User: The target is a Pseudomonas protein containing a DUF7693 domain, and this sequence may cover just one domain.

Target: MTPTGETLFLQTNPPTQPRPALSAREVCQILRDAALQTRHLQCLDTRSPVQVDIEGWRLTLDFDGKHLRHCQSCVCPAGREGLFEDWQRYGTDPVSLLSTWELAQIERLLSEGCRST

Starting minibinder, 70 residues: EDDDDDDDEEEIMKLIQQVVDKLKEKKKNPGDKTIESQILKLGDKLEKKVKKNGMDFGDVLDKLNDYFNS

This is the structural model for those sequences.
Amino acid sequence: MTPTGETLFLQTNPPTQPRPALSAREVCQILRDAALQTRHLQCLDTRSPVQVDIEGWRLTLDFDGKHLRHCQSCVCPAGREGLFEDWQRYGTDPVSLLSTWELAQIERLLSEGCRST
Amino acid sequence: EDDDDDDDEEEIMKLIQQVVDKLKEKKKNPGDKTIESQILKLGDKLEKKVKKNGMDFGDVLDKLNDYFNS
């Protein structure tokens, strides 16, 4: 099974055929849009791991209150999903594809948006 | 005094404004990859200039965000 060994265990994805998993580049673009503030980032859950919504994209981020380490998962509005473990097969994740200034921008947005009180 | 730092700060402020202007253009033309590429190049230039001057890039991003949201 050359492409994946894709299995339907747990059904973590809705029908995946022909809908491939989210690529790290697709999720990086969403994070980049949030960093550039062309899309609105809303914090949904301030407890680690942080959950955010970026205009219909739901991301679970490994953010410790100061540094964003990686994106654990993302679900796009169409229901496609991406997982950190899958992205690592390409040697990266969406956060690692950001420039340092884009990453710093997101860390500032998370610090301000996910610090509620 | 060594007021060359003021010239670098002026250039940093100019870069901030250029990024803000391009971000506003991006919102008007969200599918335009040329605008996105320009924003990323300007942002990278801004970061390098800020770090070369020993400034806190987080403070610069706060100013950029204030300008963009104003």

Where is the site?

Reply: It spans target Q29, R32, D33, A35, L36, T100, W101, E102, A104, Q105, R108 and E112 in helices, plus Q37, T38 and S99 in loops. All structures and outcomes here are computed predictions, not assay measurements. Each variant mutates the reference, the best binder so far. The first reference is the starting design, which the model cannot place confidently on the target.

User: Is G58->E/L61->Q, in binder helix 3, predicted to be deleterious to binding? Neither position has established contacts.

Reply: Yes, it is predicted to be deleterious. The variant also lacks a reliable pose, so contacts cannot explain why.

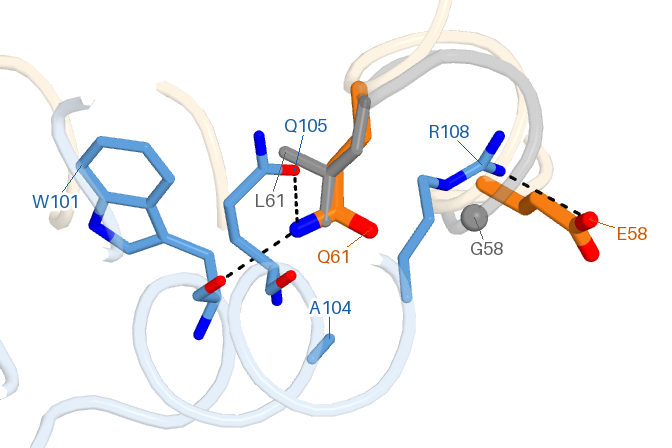
G58->E/L61->Q near target W101, A104, Q105 and R108, with old side chains gray, new ones orange and target residues blue. Each close-up shows one of several predicted models, with close polar atoms joined by dashes; the text follows the consensus of the predictions, so the two can differ.

User: Assume G43->A, in helix 2, and L61->H are introduced, again without known contacts. Is binding predicted to drop?

Reply: Yes, it is predicted to drop. Placement stays uncertain, leaving the cause open.

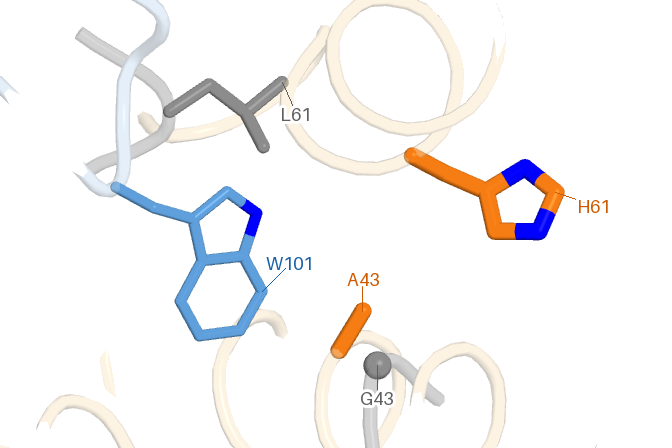
G43->A/L61->H near target W101, with the old binder laid onto the new pose.

User: Determine whether predicted binding rises after D21->E/G43->L, at unplaced positions in helices 1 and 2.

Reply: No, it falls. No dependable interface emerges to explain this.

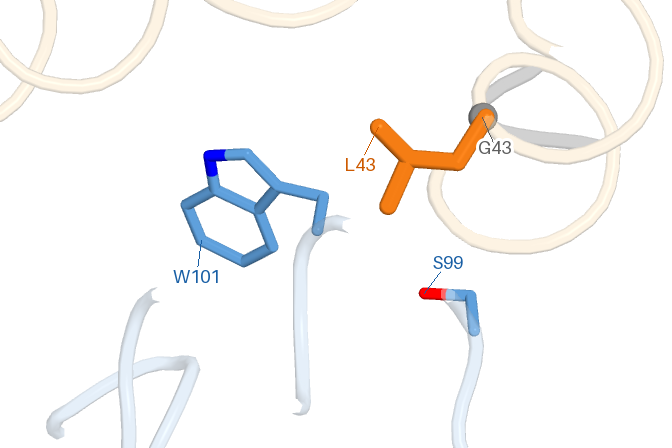
G43->L near target S99 and W101, with the old binder laid onto the new pose.

User: Is L40->W/D62->H, in helices 2 and 3, deleterious? Their partners are also unknown.

Reply: Yes, the prediction worsens. Both mutations add rings, but without a trustworthy pose their effects cannot be traced.

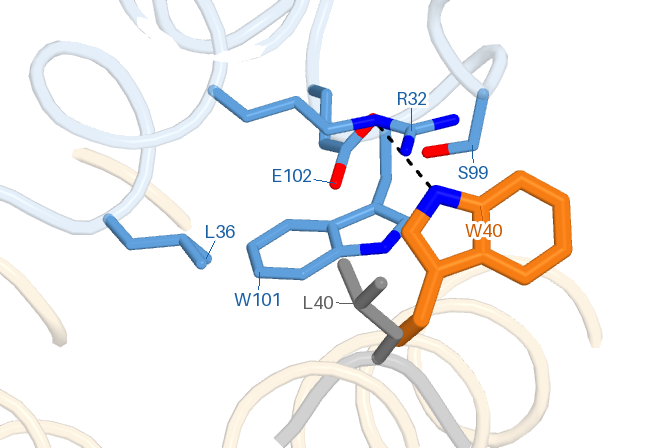
L40->W near target R32, L36, S99, W101 and E102.

User: Assume D44->E in helix 2 and L61->Y/L64->I in helix 3, all without defined contacts. Is binding predicted to drop?

Reply: Yes, a drop is predicted. The pose remains unresolved, and the starting design stays the reference.

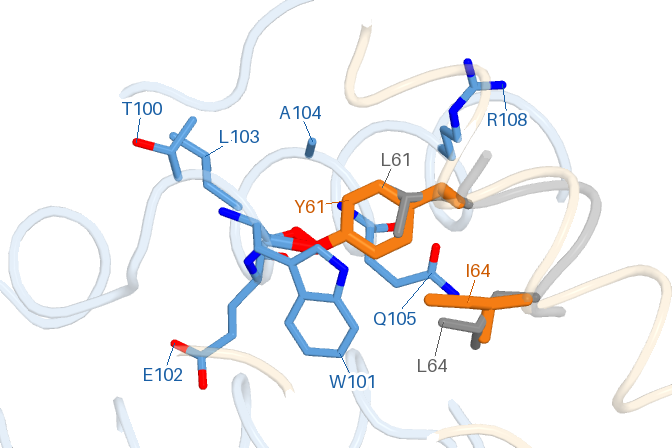
L61->Y/L64->I near target W101, A104, Q105 and R108.

User: Determine whether predicted binding rises after F57->L/K63->I, in helix 3, where contacts are still undefined.

Reply: Yes, it rises, and this becomes the reference. An interface now resolves, with binder L57 against target W101 and A104, while I63 makes no lasting contact. Leucine may fit there better than a rigid ring, though the two mutations are not separated.

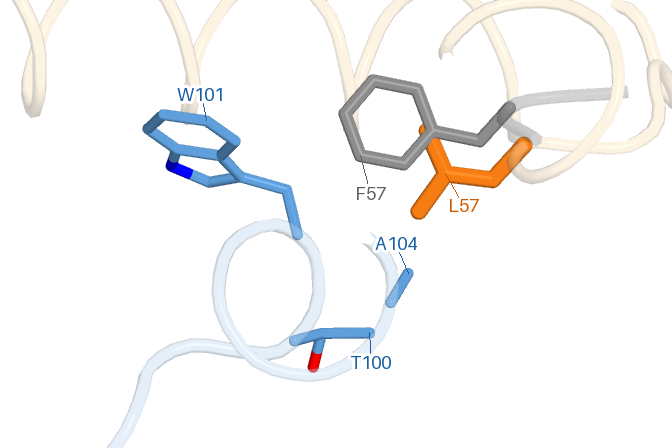
F57->L near target T100, W101 and A104.

User: Is K27->M/E47->Y deleterious? K27, in helix 1, has no steady partner. E47, in helix 2, hydrogen-bonds to target T100 and rests against T100 and W101.

Reply: Yes, strongly deleterious in the prediction. The pose becomes unreliable. Tyrosine may be too bulky to reproduce glutamate's contacts, but M27 could contribute.

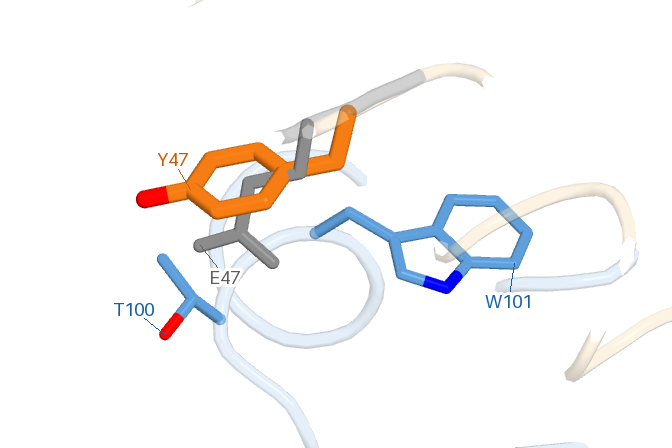
E47->Y near target T100 and W101.

User: Assume L40->K/G58->E. L40 packs against target R32, L36 and E102, while G58 grazes R108. Is binding predicted to drop?

Reply: Yes, it is predicted to drop, and the placement loses confidence. Lysine plausibly disrupts nonpolar packing and brings a positive charge near target R32. Any attraction between binder E58 and target R108 fails to compensate.

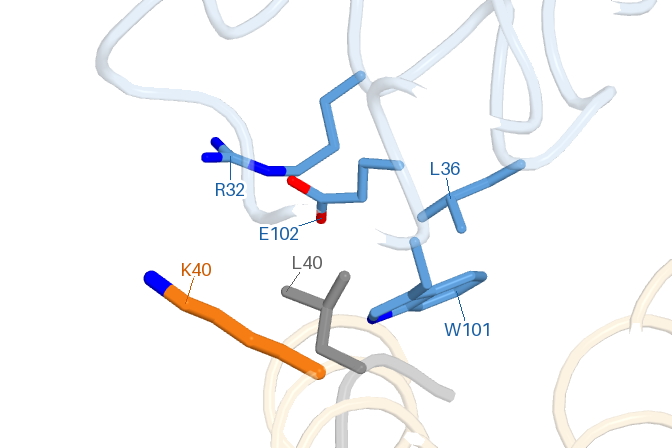
L40->K near target R32, L36, W101 and E102.

User: Determine whether predicted binding rises after L23->F/K26->L/L61->Y. In helix 1, L23 touches target L36 and K26 touches T38. L61 lies against target A104 and Q105.

Reply: No, it falls sharply, leaving no convincing pose. The two aromatic rings may crowd places that accommodate leucine, though no single mutation can be blamed.

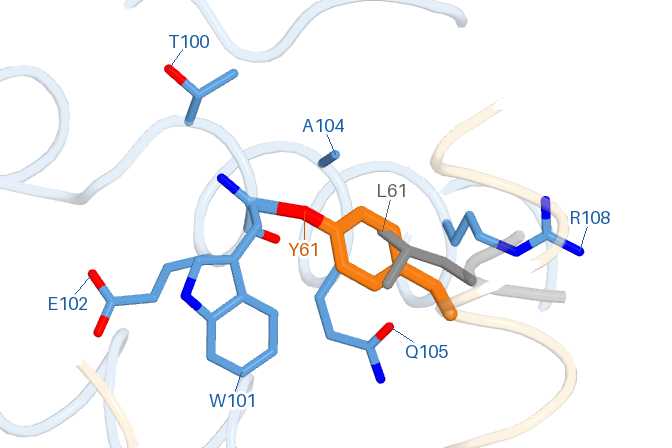
L61->Y near target W101, A104, Q105 and R108.

User: Is K26->R/N65->Y/F68->M deleterious? K26 meets target T38. In helix 3, N65 hydrogen-bonds to target Q37 and Q105, and F68 leans on Q37.

Reply: Yes, it is predicted to be highly deleterious, and the interface no longer resolves. Asparagine's compact amide can both donate and accept hydrogen bonds, so losing its bridge between the glutamines is one plausible cause.

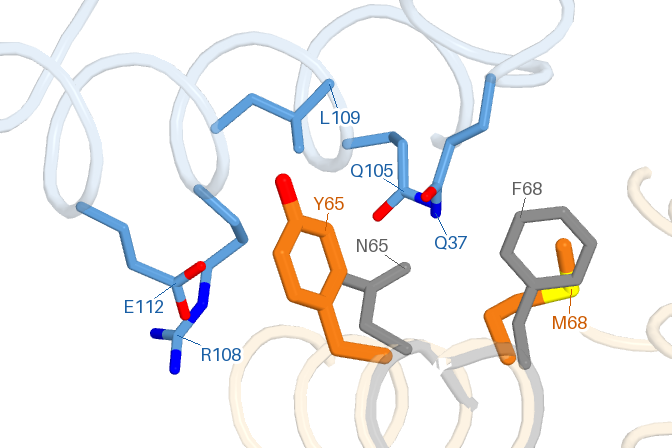
N65->Y/F68->M near target Q37, Q105 and R108, with the variant laid onto the reference's pose.

User: Assume L23->E/D62->P. L23 contacts target L36, and D62 forms a salt bridge with target R108, close to the like-charged E112. Is binding predicted to drop?

Reply: Yes, a steep drop is predicted, with no reliable placement. Glutamate puts charge at a nonpolar contact, while proline removes the salt bridge and may distort helix 3. Either could be responsible.

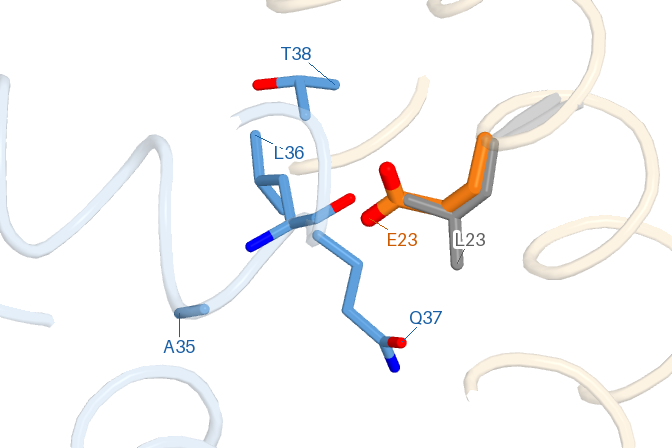
L23->E near target A35, L36, Q37 and T38, with the variant laid onto the reference's pose.

User: Determine whether predicted binding rises after L40->E/G58->D. L40 sits against target R32, L36 and E102, and G58 just reaches R108.

Reply: No, it falls, and the pose turns uncertain. Variants with either charge at binder position 40 fare worse, suggesting that nonpolar packing matters there. Both also acidify position 58, however.

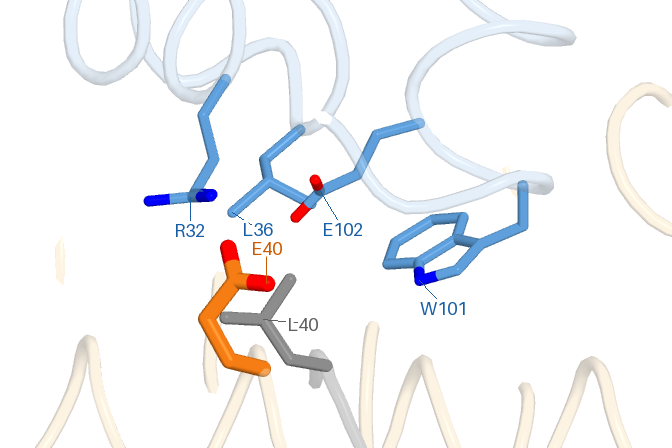
L40->E near target R32, L36, W101 and E102.

User: Is L40->T/L57->W deleterious? L40 has those same partners, and L57 touches target W101 and A104.

Reply: Yes, severely so in the prediction, with no dependable pose. Threonine may underfill leucine's place, while tryptophan may overfill position 57, consistent with the earlier gain when phenylalanine leaves.

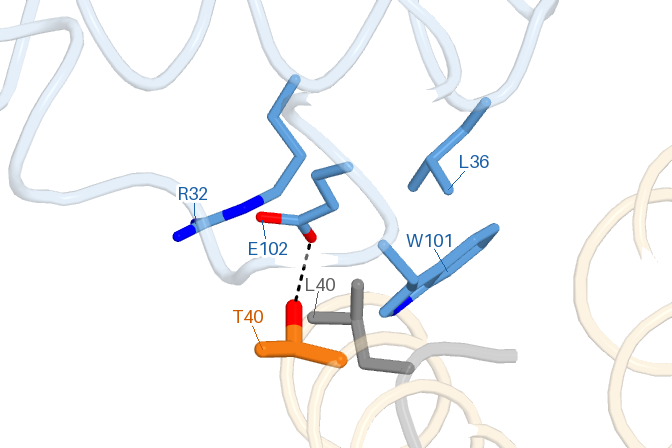
L40->T near target R32, L36, W101 and E102.

User: Assume Q17->D/L23->M/K26->L, all in helix 1. Q17 has no steady contact, L23 touches target L36, and K26 touches target T38. Is binding predicted to drop?

Reply: No, it is predicted to rise greatly, making this the reference. Binder M23 reaches target L36 and Q37, L26 covers L36 and T38, and D17 stays unengaged. Binder E36 trades its contact with target L36 for a salt bridge to R32, and binder L57 loses target W101.

Better nonpolar coverage of target L36 is a likely reason, with flexible methionine fitting where phenylalanine may not. K26->L also appears in an earlier, much poorer variant, so its company evidently matters.

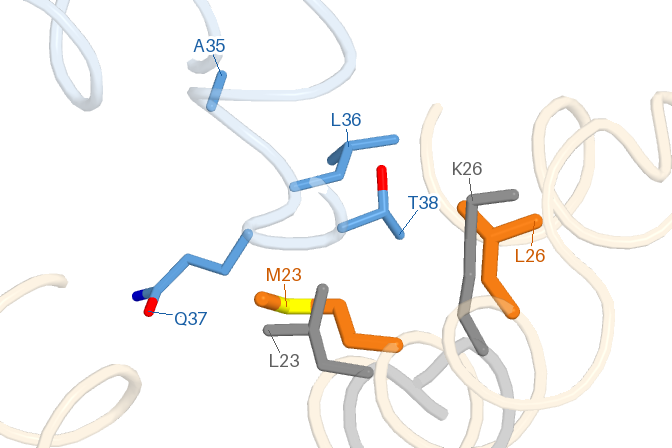
L23->M/K26->L near target A35, L36, Q37 and T38.

User: Determine whether predicted binding rises after K27->V/L57->R. K27 now brushes target Q37 and T38, and L57 rests on A104.

Reply: No, it falls a long way. The new residues keep the same partners, so contacts alone do not explain it. Arginine's charge may suit target A104 poorly, or valine may weaken binder helix 1.

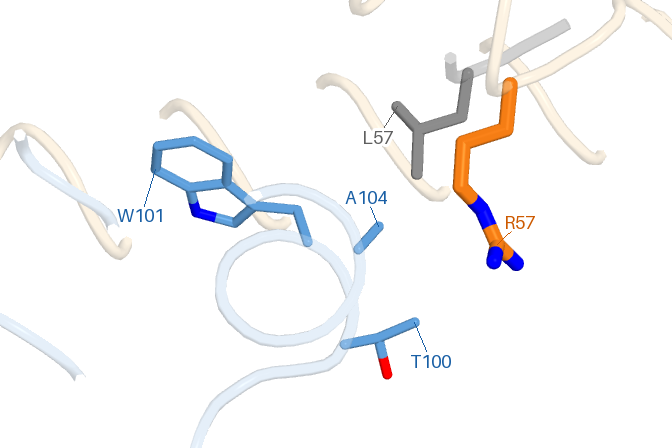
L57->R near target T100, W101 and A104.

User: Is E25->K/Q38->K, in binder helices 1 and 2, deleterious? Neither residue steadily touches the target.

Reply: No, it is predicted to be about neutral, and the reference stands. Neither lysine engages the target, which probably explains the tolerance.

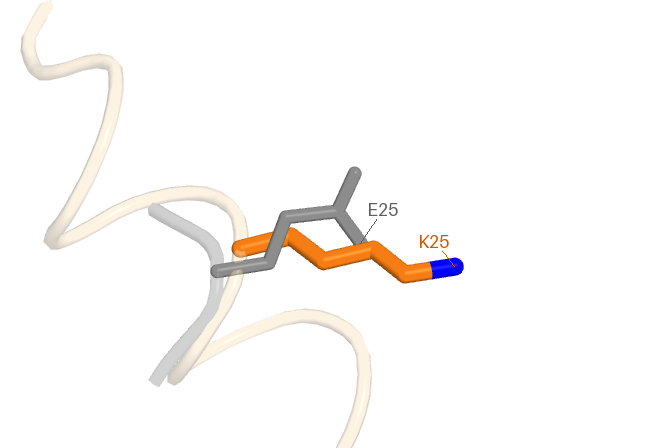
E25->K, with no target residue close enough to draw.

User: Assume D44->T/L61->F. D44 skims target S99 and W101, and L61 packs against A104 and Q105. Is binding predicted to drop?

Reply: Yes, it is predicted to drop heavily. Binder F61 adds target W101 to its partners, and T44 only grazes W101. Binder V19 also reaches W101, and E47 gains a hydrogen bond to target T100. But binder E36 and L40 both lose target R32, salt bridge included. The ring may shift the binder away from R32, although T44 could contribute.

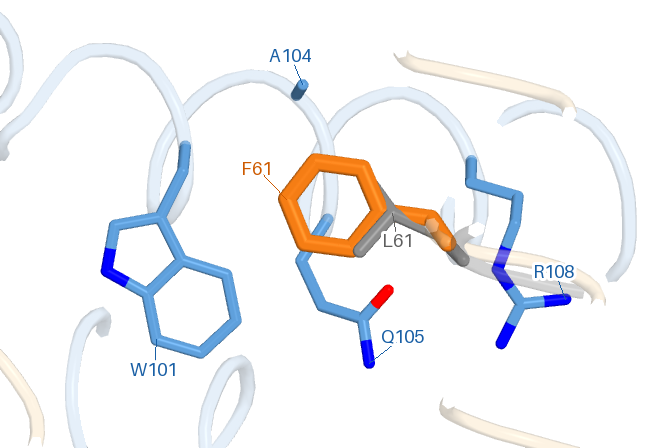
L61->F near target W101, A104, Q105 and R108.

User: Determine whether predicted binding rises after V19->M/K28->A, in helix 1. Neither has a steady contact in the reference.

Reply: Yes, it rises, giving a new reference. Binder M19 reaches target W101 and L57 regains it, while A28 stays unengaged. Methionine's longer reach plausibly improves packing around the indole enough to offset losing the salt bridge from binder E36 to target R32. Alanine's contribution is not isolated.

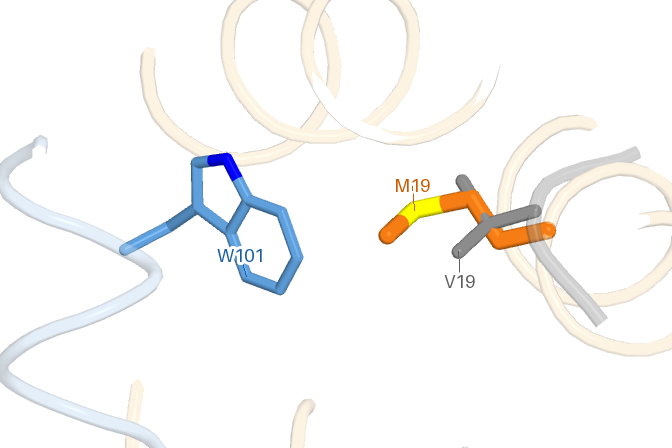
V19->M near target W101.

User: Which design is best overall?

Reply: That last variant, which carries Q17->D/V19->M/L23->M/K26->L/K28->A/F57->L/K63->I. It has a confidently modelled interface and far better predicted binding than the start.

Final binder: EDDDDDDDEEEIMKLIDQMVDKMKELKANPGDKTIESQILKLGDKLEKKVKKNGMDLGDVLDILNDYFNS

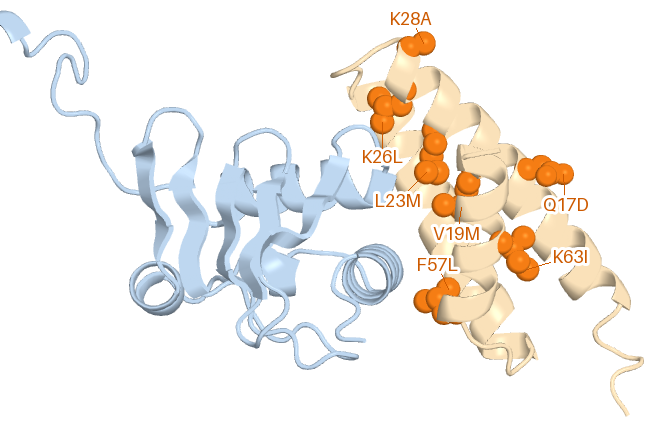
The final complex, with the target pale blue, the binder pale orange and side chains that differ from the start as orange spheres.

User: What does this target want from a binder?

Reply: The predictions favor nonpolar, nonaromatic side chains around target W101 and L36. Binder M19, I39, L40 and L57 surround W101, while M23, L26 and I39 cover L36. Binder L40 also packs against target R32 and E102, with a backbone hydrogen bond to W101. Binder L57 and L61 rest on target A104, and L61 extends to Q105.

Polar groups complete the modelled interface. Binder K33 and E36 hydrogen-bond to target Q29, N65 bridges Q37 and Q105, and acidic D62 pairs with R108. Binder E47 lies against target T100 and W101, and aromatic F68 against Q37.

Since every variant combines mutations, individual preferences remain inferences. The predictions favor keeping leucine at binder positions 40, 57 and 61, and avoiding rings there or at 23. They also disfavor charge at 23, 40 and 57, acids at 58, proline at 62 and tyrosine at 47 or 65.